The target is a bacterial PemK/MazF family toxin from a type II toxin-antitoxin system.

Target sequence: MPTHGALRRGDVVLVPLPFADLTGSKVRPAVVLSAGPQGPELIIAFITSVLTNRSLRGAEVEISRSDPEFLATGLKSDSLIRTDKLVTLSRTVVSRRLGVTGPATLAKLAAKLRVAFGL

Starting minibinder: SDEALIAEFLRLDPRARGALARRLARRHGVPPEVAARFLAIVYALEANGIELTEADERRVLRRALREYRRRRRRR

Here is the predicted structure of the unmutated complex.
Amino acid sequence: MPTHGALRRGDVVLVPLPFADLTGSKVRPAVVLSAGPQGPELIIAFITSVLTNRSLRGAEVEISRSDPEFLATGLKSDSLIRTDKLVTLSRTVVSRRLGVTGPATLAKLAAKLRVAFGL
Amino acid sequence: SDEALIAEFLRLDPRARGALARRLARRHGVPPEVAARFLAIVYALEANGIELTEADERRVLRRALREYRRRRRRR
């Protein structure tokens, strides 16, 4: 994929999986946490759909369809950002940018990163 | 400052970043891949406004090492 311009912290992107998930999808949404320490690398957190009504885990950030910031993300359903495992990948593998997270979501993300790493 | 740290990381060419990772790897007795992973995590945390103590840094490094060991045992 060619460059998508300057991808930044808070961008919501589609990234490939090494194999299809349970729904057969070969891509998954993710939020960009930062540009990595080497050239084209991004550091991201994966986003999953909320499939059942369950309690949030300590390292998850919810993005609800009812949130004022939801529409800007480009996501289609209630979703969770998983901050418990960070992934480094090349920005060249990003399929496309879906949208952006807003300031309230970014603040929650920072708080949950503290939780995820015991900080 | 966070801005200075971000600018430095963004300006380093791949070889300079590799040299930094190798130096950190020697200092901590870990593989270079673990040191590079550690730097990526620290960079992401700081980009999100999280200041790390030395104890926090050691915790992050240990996590990177655990992830590396888990991947090697996959096979």

Every structure and outcome here is a computed prediction, with no laboratory measurement behind it.

The first step gives the binder leucine in place of Arg17, glutamate in place of Ala44 and glutamate in place of Arg59. Computed against the baseline (the best design so far, here the starting one), this is strongly negative for binding and is not kept. No reliable pose emerges. Leucine cannot repeat Arg17's hydrogen bond to the target's Gln38 backbone, and Glu44 may force a charge against target Ile43, where alanine rests. Arg59 only grazes the target.

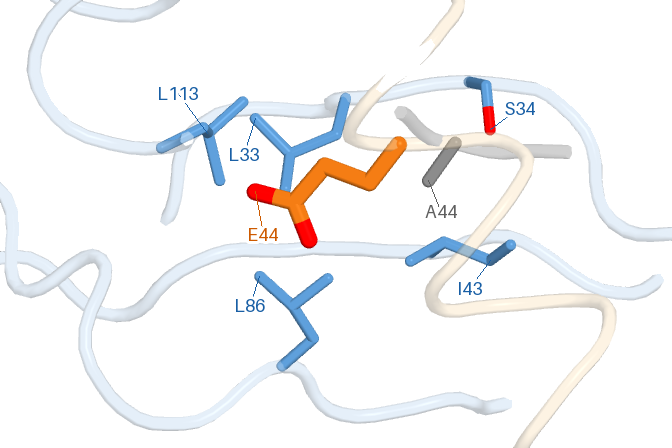
Glutamate in place of Ala44, laid onto the baseline pose near target Ile43, with the old side chain gray, the new one orange and target residues blue. These views use one predicted model apiece and draw its polar contacts as dashes; the text goes by what most predictions agree on, which may be fewer bonds.

Swapping in phenylalanine for Arg37 and tyrosine for Leu52 is predicted to leave a much weaker binder, so the baseline stands. The complex is too uncertain to show new contacts. Arg37, in the binder's third helix, hydrogen-bonds to the backbone of target Leu86, which a phenyl ring cannot do. The loop residue Leu52 lies against target Leu119, where tyrosine may fit poorly.

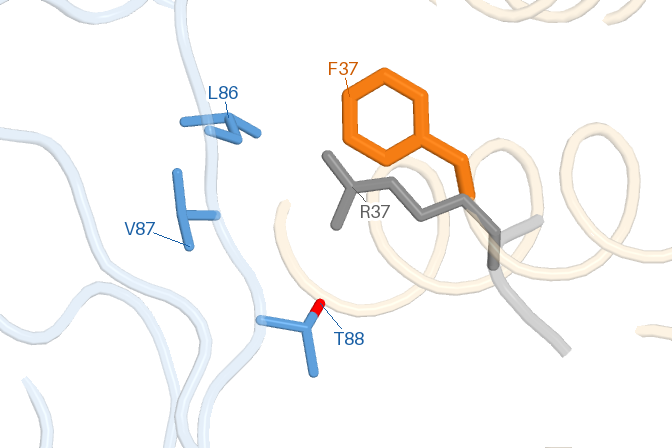
Phenylalanine in place of Arg37, beside target Leu86, Val87 and Thr88.

The variant with valine in place of Arg37 and tyrosine in place of Asp56 is predicted to lower affinity sharply and is dropped. Again no dependable pose forms. Losing the bond to target Leu86 is a plausible shared cause, though Tyr56 also puts a large ring where aspartate meets target Leu119.

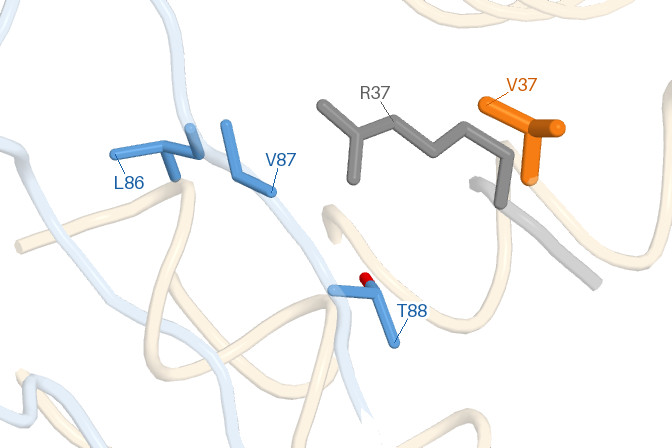
Valine in place of Arg37, laid onto the baseline pose near target Leu86 and Thr88.

With lysine in place of Arg17 and serine in place of Ala47, the baseline is predicted to be outperformed, and both replacements carry forward. Ala47 only brushes the target, whereas Ser47 sits against target Ser34 and hydrogen-bonds to it. Lys17 gives up the bond to target Gln38 and just reaches target Glu41. A small hydroxyl finding a polar partner is the likelier benefit, but neither change is tested alone.

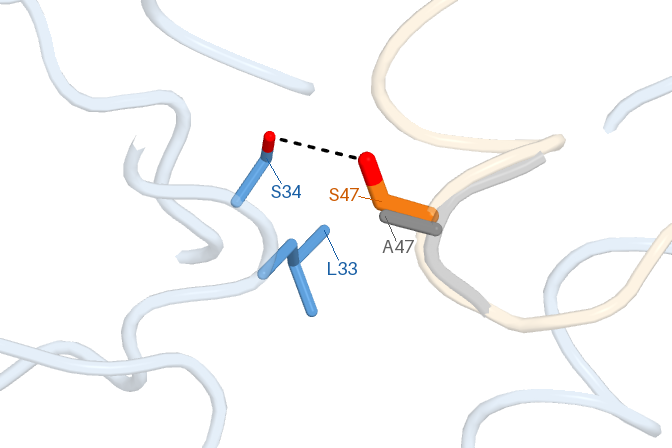
Serine in place of Ala47, beside target Leu33 and Ser34.

Histidine in place of Ala44 with tryptophan in place of Arg63 computes as strongly negative for binding, and neither stays. There is no trustworthy pose. As with glutamate, a larger residue at 44 may crowd target Ile43. Tryptophan also removes an arginine that bonds to the target backbone at Asp84 and Ala116 and leans on target Phe117.

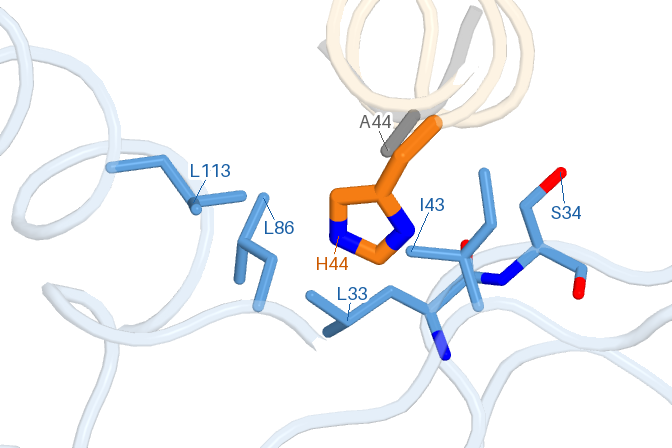
Histidine in place of Ala44, laid onto the baseline pose near target Ile43 and Leu86.

Putting phenylalanine in place of Tyr43, alanine in place of Leu45 and phenylalanine in place of Arg63 is expected to weaken binding greatly, so the baseline holds. Leu45 nestles among target Leu113, Phe117 and Leu119, while alanine only skims Leu119, probably leaving that nonpolar patch underfilled. Phe43 trades tyrosine's contact with target Ser34 and bond to the Gly36 backbone for packing on target Ile43. Phe63 finds no lasting partner.

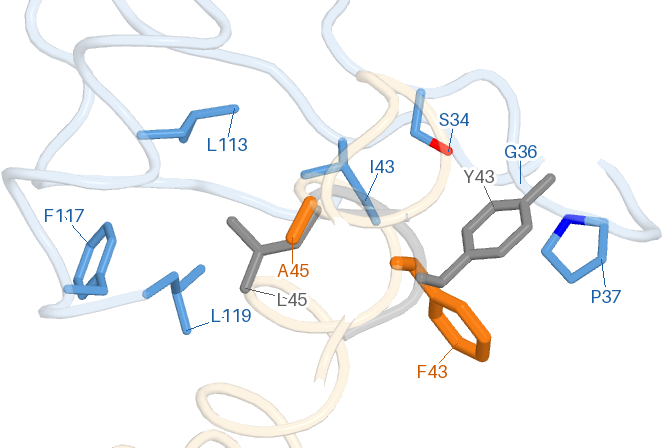
Phenylalanine in place of Tyr43 and alanine in place of Leu45, with target Ser34, Ile43, Leu113 and Phe117.

The variant carrying tryptophan in place of Asn48 and tyrosine in place of Leu52 is predicted to lose much affinity and is set aside. It has no credible pose. Asn48 hydrogen-bonds to target Arg9 and the Leu33 backbone while touching Leu113, an arrangement a bulky indole is unlikely to reproduce. Tyr52, present in an earlier loss too, may contribute.

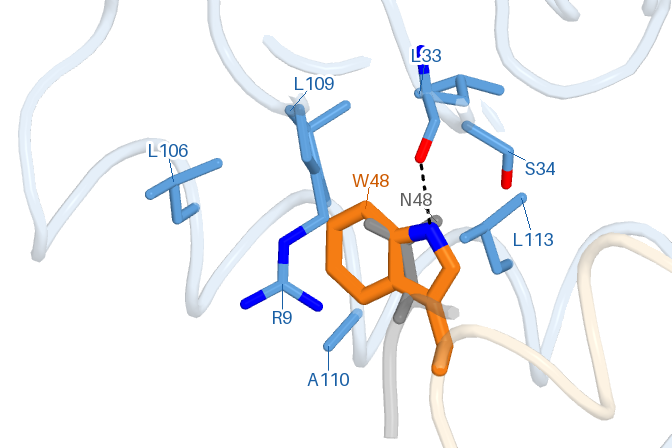
Tryptophan in place of Asn48, among target Arg9, Leu33 and Leu113.

If phenylalanine replaces Leu45 and leucine replaces Ile50, the baseline remains by far the better predicted binder. Phe45 keeps leucine's partners and adds target Arg114, which Leu50 no longer reaches. Despite gains near target Gln38 and Glu41, binder Arg37, Tyr43 and Ala44 lose their holds on target Leu86, Ser34 and Ile43, respectively. The larger ring may be nudging the third helix out of position.

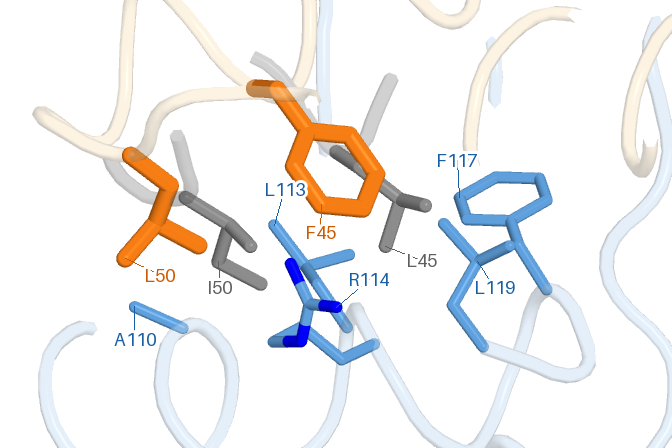
Phenylalanine in place of Leu45 and leucine in place of Ile50, facing target Leu113, Arg114 and Phe117.

Glycine in place of Leu10, aspartate in place of Ala40 and tyrosine in place of Ile41 compute as positive for binding and become the baseline. Where alanine hardly reaches, Asp40 packs against target Ile43 and Thr88 and hydrogen-bonds to the threonine, despite the like charge of target Glu41 nearby. Tyr41 keeps isoleucine's contact with target Phe117 and adds Leu86. Gly10 contributes little directly but may let its loop settle, since binder Arg11 now meets target Pro37. The credit cannot be divided among them.

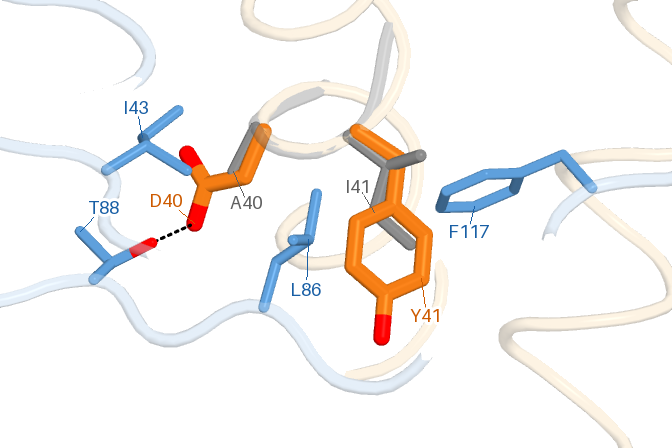
Aspartate in place of Ala40 and tyrosine in place of Ile41, with target Ile43, Leu86, Thr88 and Phe117.

Swapping in phenylalanine for Leu45 and leucine for Asn48 leaves a much weaker predicted binder, which is discarded. Phe45 touches the same target residues as leucine, so its bulk buys no new partner. Leu48 still lies against target Arg9 but cannot hydrogen-bond to it or to the Leu33 backbone, a likely cost.

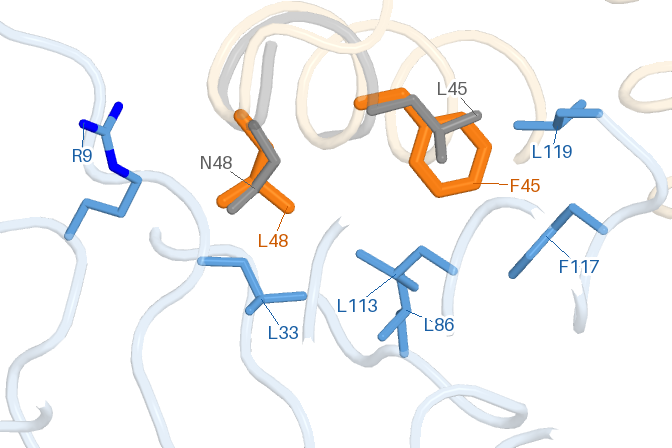
Leucine in place of Asn48 and phenylalanine in place of Leu45, near target Arg9, Leu33, Leu113 and Phe117.

The variant with aspartate in place of Arg11 and histidine in place of Arg63 is predicted to raise affinity greatly, and both carry forward. Arg11 meets only target Pro37, but Asp11 lies along the target loop from Gly36 to Gln38 and bonds to the backbone at Gln38 and Gly39. A short carboxylate is well suited to accepting bonds from backbone amides. Binder Leu12 also gains contacts with target Ser34 and Ala35 and pairs backbone to backbone with target Glu41. His63 stays on target Phe117 without arginine's hydrogen bonds, so the loop probably drives the gain.

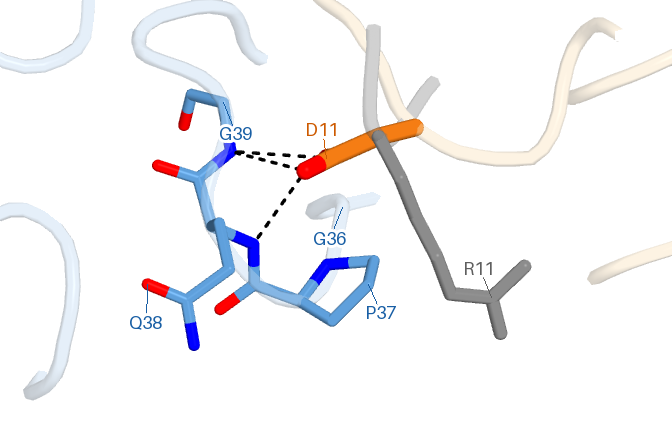
Aspartate in place of Arg11, along target Gly36, Pro37, Gln38 and Gly39.

With glutamine in place of Leu45, glutamine in place of Asn48 and lysine in place of Glu67, the baseline is expected to bind far better and is retained. The variant's pose is unresolved. Gln45 would bring a polar amide into the patch around target Phe117, and Gln48 lengthens the side chain that bonds to target Arg9. Glu67 has no consistent target contact to lose.

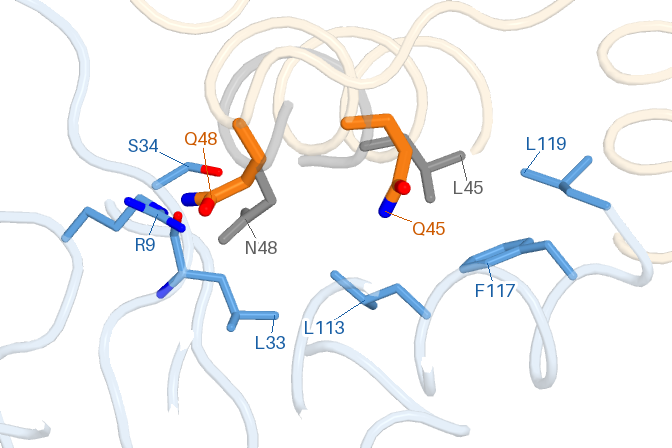
Glutamine in place of both Asn48 and Leu45, laid onto the baseline pose near target Arg9, Leu113 and Phe117.

Phenylalanine in place of Leu12 with valine in place of Ile50 computes as strongly negative for binding and is not adopted. Leu12 fits among target Ser34, Ala35, Glu41, Leu42 and Ile43. Phe12 touches only Glu41, without the backbone pairing, and binder Asp11 loses much of its hold. Since Val50 keeps isoleucine's contacts with target Ala110 and Arg114, an oversized ring at 12 is the likelier cause.

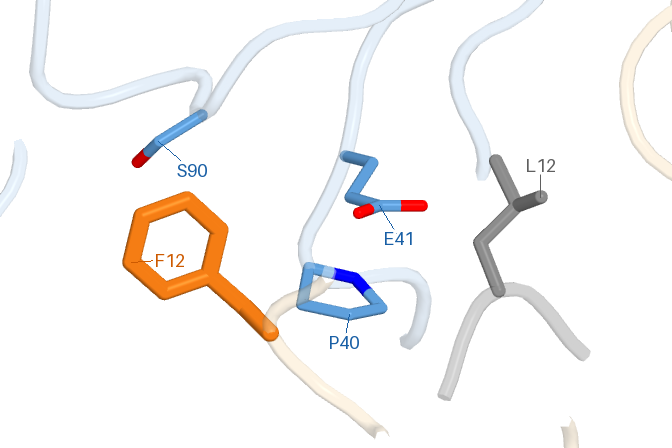
Phenylalanine in place of Leu12, with the old binder laid onto the new pose near target Pro40 and Glu41.

Introducing histidine in place of Asp40 and leucine in place of Glu67 is predicted to weaken binding greatly, leaving the baseline unchanged. His40 keeps the packing and the bond to target Thr88 while removing the like-charge pairing, and position 67 stays off the target. These contacts do not explain the loss, though binder Asp11 slips from target Pro37, and binder Leu12 from target Ser34 and Ala35.

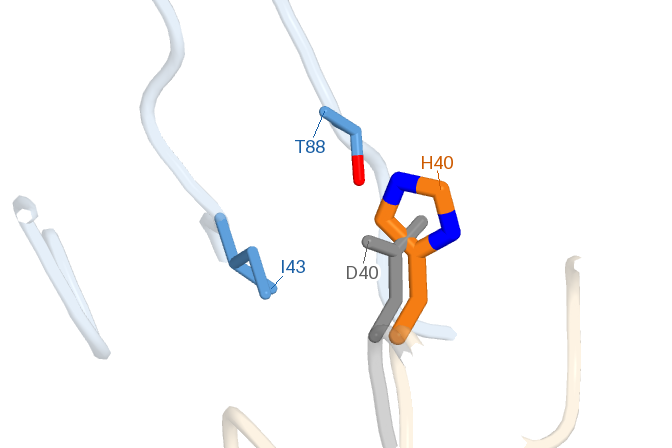
Histidine in place of Asp40, beside target Ile43 and Thr88.

The variant with arginine in place of Lys17 and aspartate in place of His63 is expected to lower affinity sharply and is dropped. Arg17 preserves the salt bridge that lysine now makes with target Glu41. Asp63, short and charged, scarcely reaches target Phe117, which may be the cost. The same Asp11 and Leu12 contacts slip again.

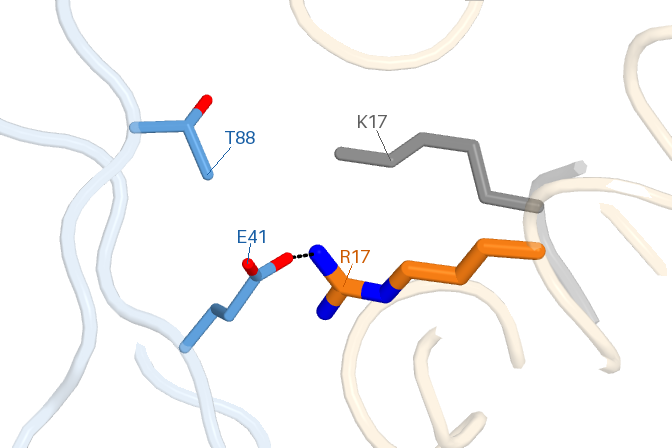
Arginine in place of Lys17, near target Glu41 and Thr88.

If tyrosine replaces Lys17 and leucine replaces Arg59, the baseline stays well ahead in predicted binding. Leu59 rests on target Leu119, as arginine does. Tyr17 abandons the salt bridge for target Pro37 and Gln38, where binder Asp11 loses its grip, suggesting that the ring competes for that loop.

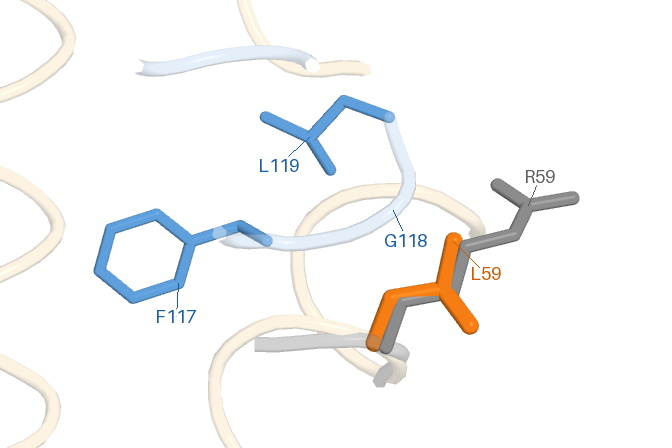
Leucine in place of Arg59, beside target Phe117, Gly118 and Leu119.

Leucine in place of Asp40 with isoleucine in place of Asn48 computes as strongly negative for binding, and neither is kept. Leu40 packs on target Ile43 and Leu86, and Ile48 on target Arg9, Leu33, Ala110 and Leu113, but both forfeit their predecessors' hydrogen bonds. Nonpolar packing apparently does not compensate, and the binder loop at Asp11 and Leu12 also loosens.

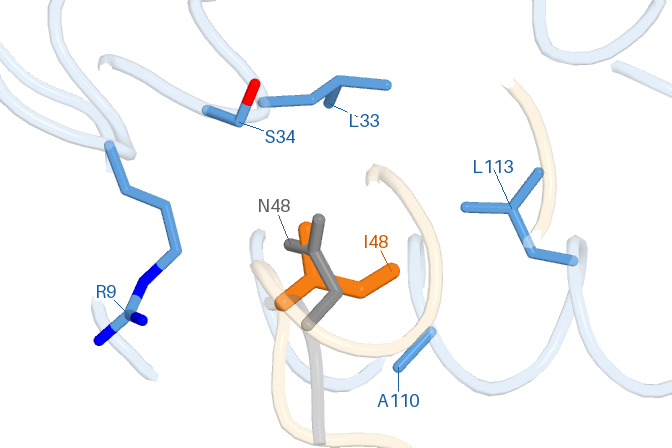
Isoleucine in place of Asn48, among target Arg9, Leu33, Ala110 and Leu113.

Swapping in glutamate for Asp11, glutamine for Asn48 and glutamate for Asp56 leaves a weaker predicted binder, so the baseline stands. Each keeps its chemistry but gains a methylene. Gln48 retains the bonds to target Arg9 and Leu33, and Glu56 stays on target Leu119. Glu11, however, only skims the target loop, and binder Leu12 loses its backbone pairing, so length probably matters most at 11.

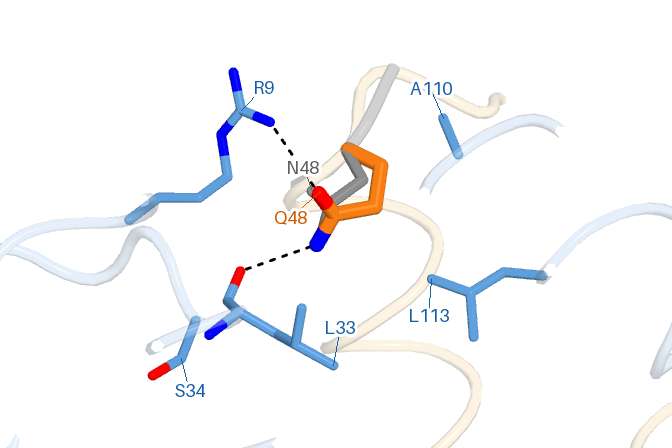
Glutamine in place of Asn48, near target Arg9, Leu33 and Leu113.

The variant with tyrosine in place of Asp13, tyrosine in place of Asp56 and isoleucine in place of Val60 is predicted to lose much affinity and is not kept. The binder shifts position. Asp13 only grazes target Pro40, yet Tyr13 lands on target Ile43, Leu86 and Phe117. Tyr56 and Ile60 leave target Leu119 and Phe117 for target Leu22 and Phe19. These contacts seem a poor exchange for Asp11's hold on the target loop.

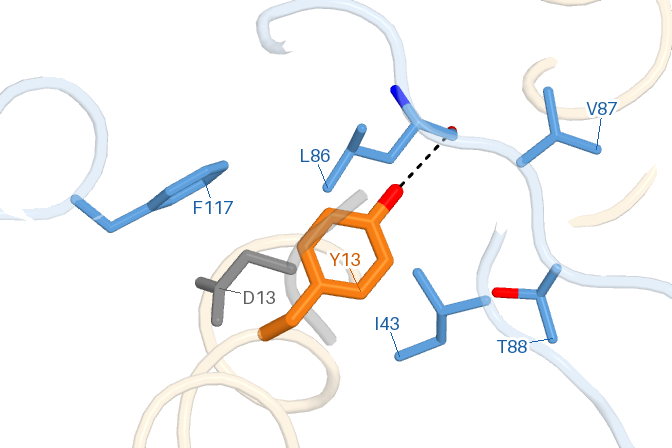
Tyrosine in place of Asp13, with the old binder laid onto the new pose near target Ile43, Leu86 and Phe117.

The best design carries Gly10, Asp11, Lys17, Asp40, Tyr41, Ser47 and His63. It is predicted to bind far better than the starting design, with a confidently modelled interface.

Final sequence: SDEALIAEFGDLDPRAKGALARRLARRHGVPPEVAARFLDYVYALESNGIELTEADERRVLRHALREYRRRRRRR

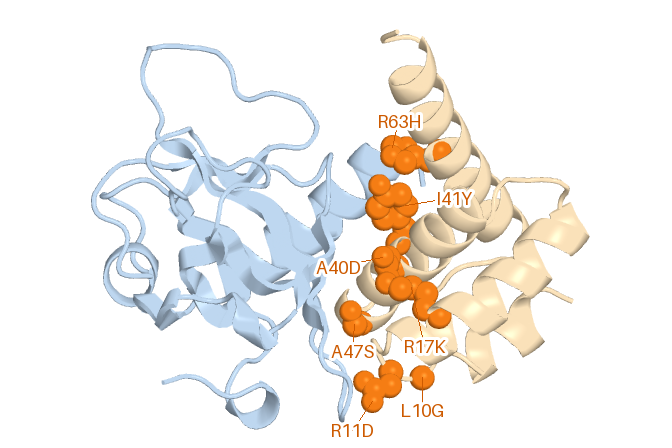
The final complex, with the target pale blue, the binder pale orange and side chains that differ from the start as orange spheres.

The predictions favor a binder that grips the target's loop around Gly36 to Gly39 while seating a helix across its Ile43 and Phe117. On the binder, that means a short carboxylate at 11, leucine at 12 and a positive charge at 17 facing target Glu41. Along the third helix, they favor Arg37, Asp40, Ser47 and Asn48 for hydrogen bonds, with a small Ala44 against target Ile43 and tyrosines at 41 and 43. Leu45 covers the nonpolar patch of target Leu113, Phe117 and Leu119, supported by binder Ile50, Val60 and His63.

They disfavor extra length at 11, extra bulk at 12, 44 or 45, a small or polar residue at 45, and nonpolar replacements at 37 or 48. Because every step combines replacements, these preferences remain inferences. The recurring warning is that new contacts seldom help when the hold of Asp11 and Leu12 loosens.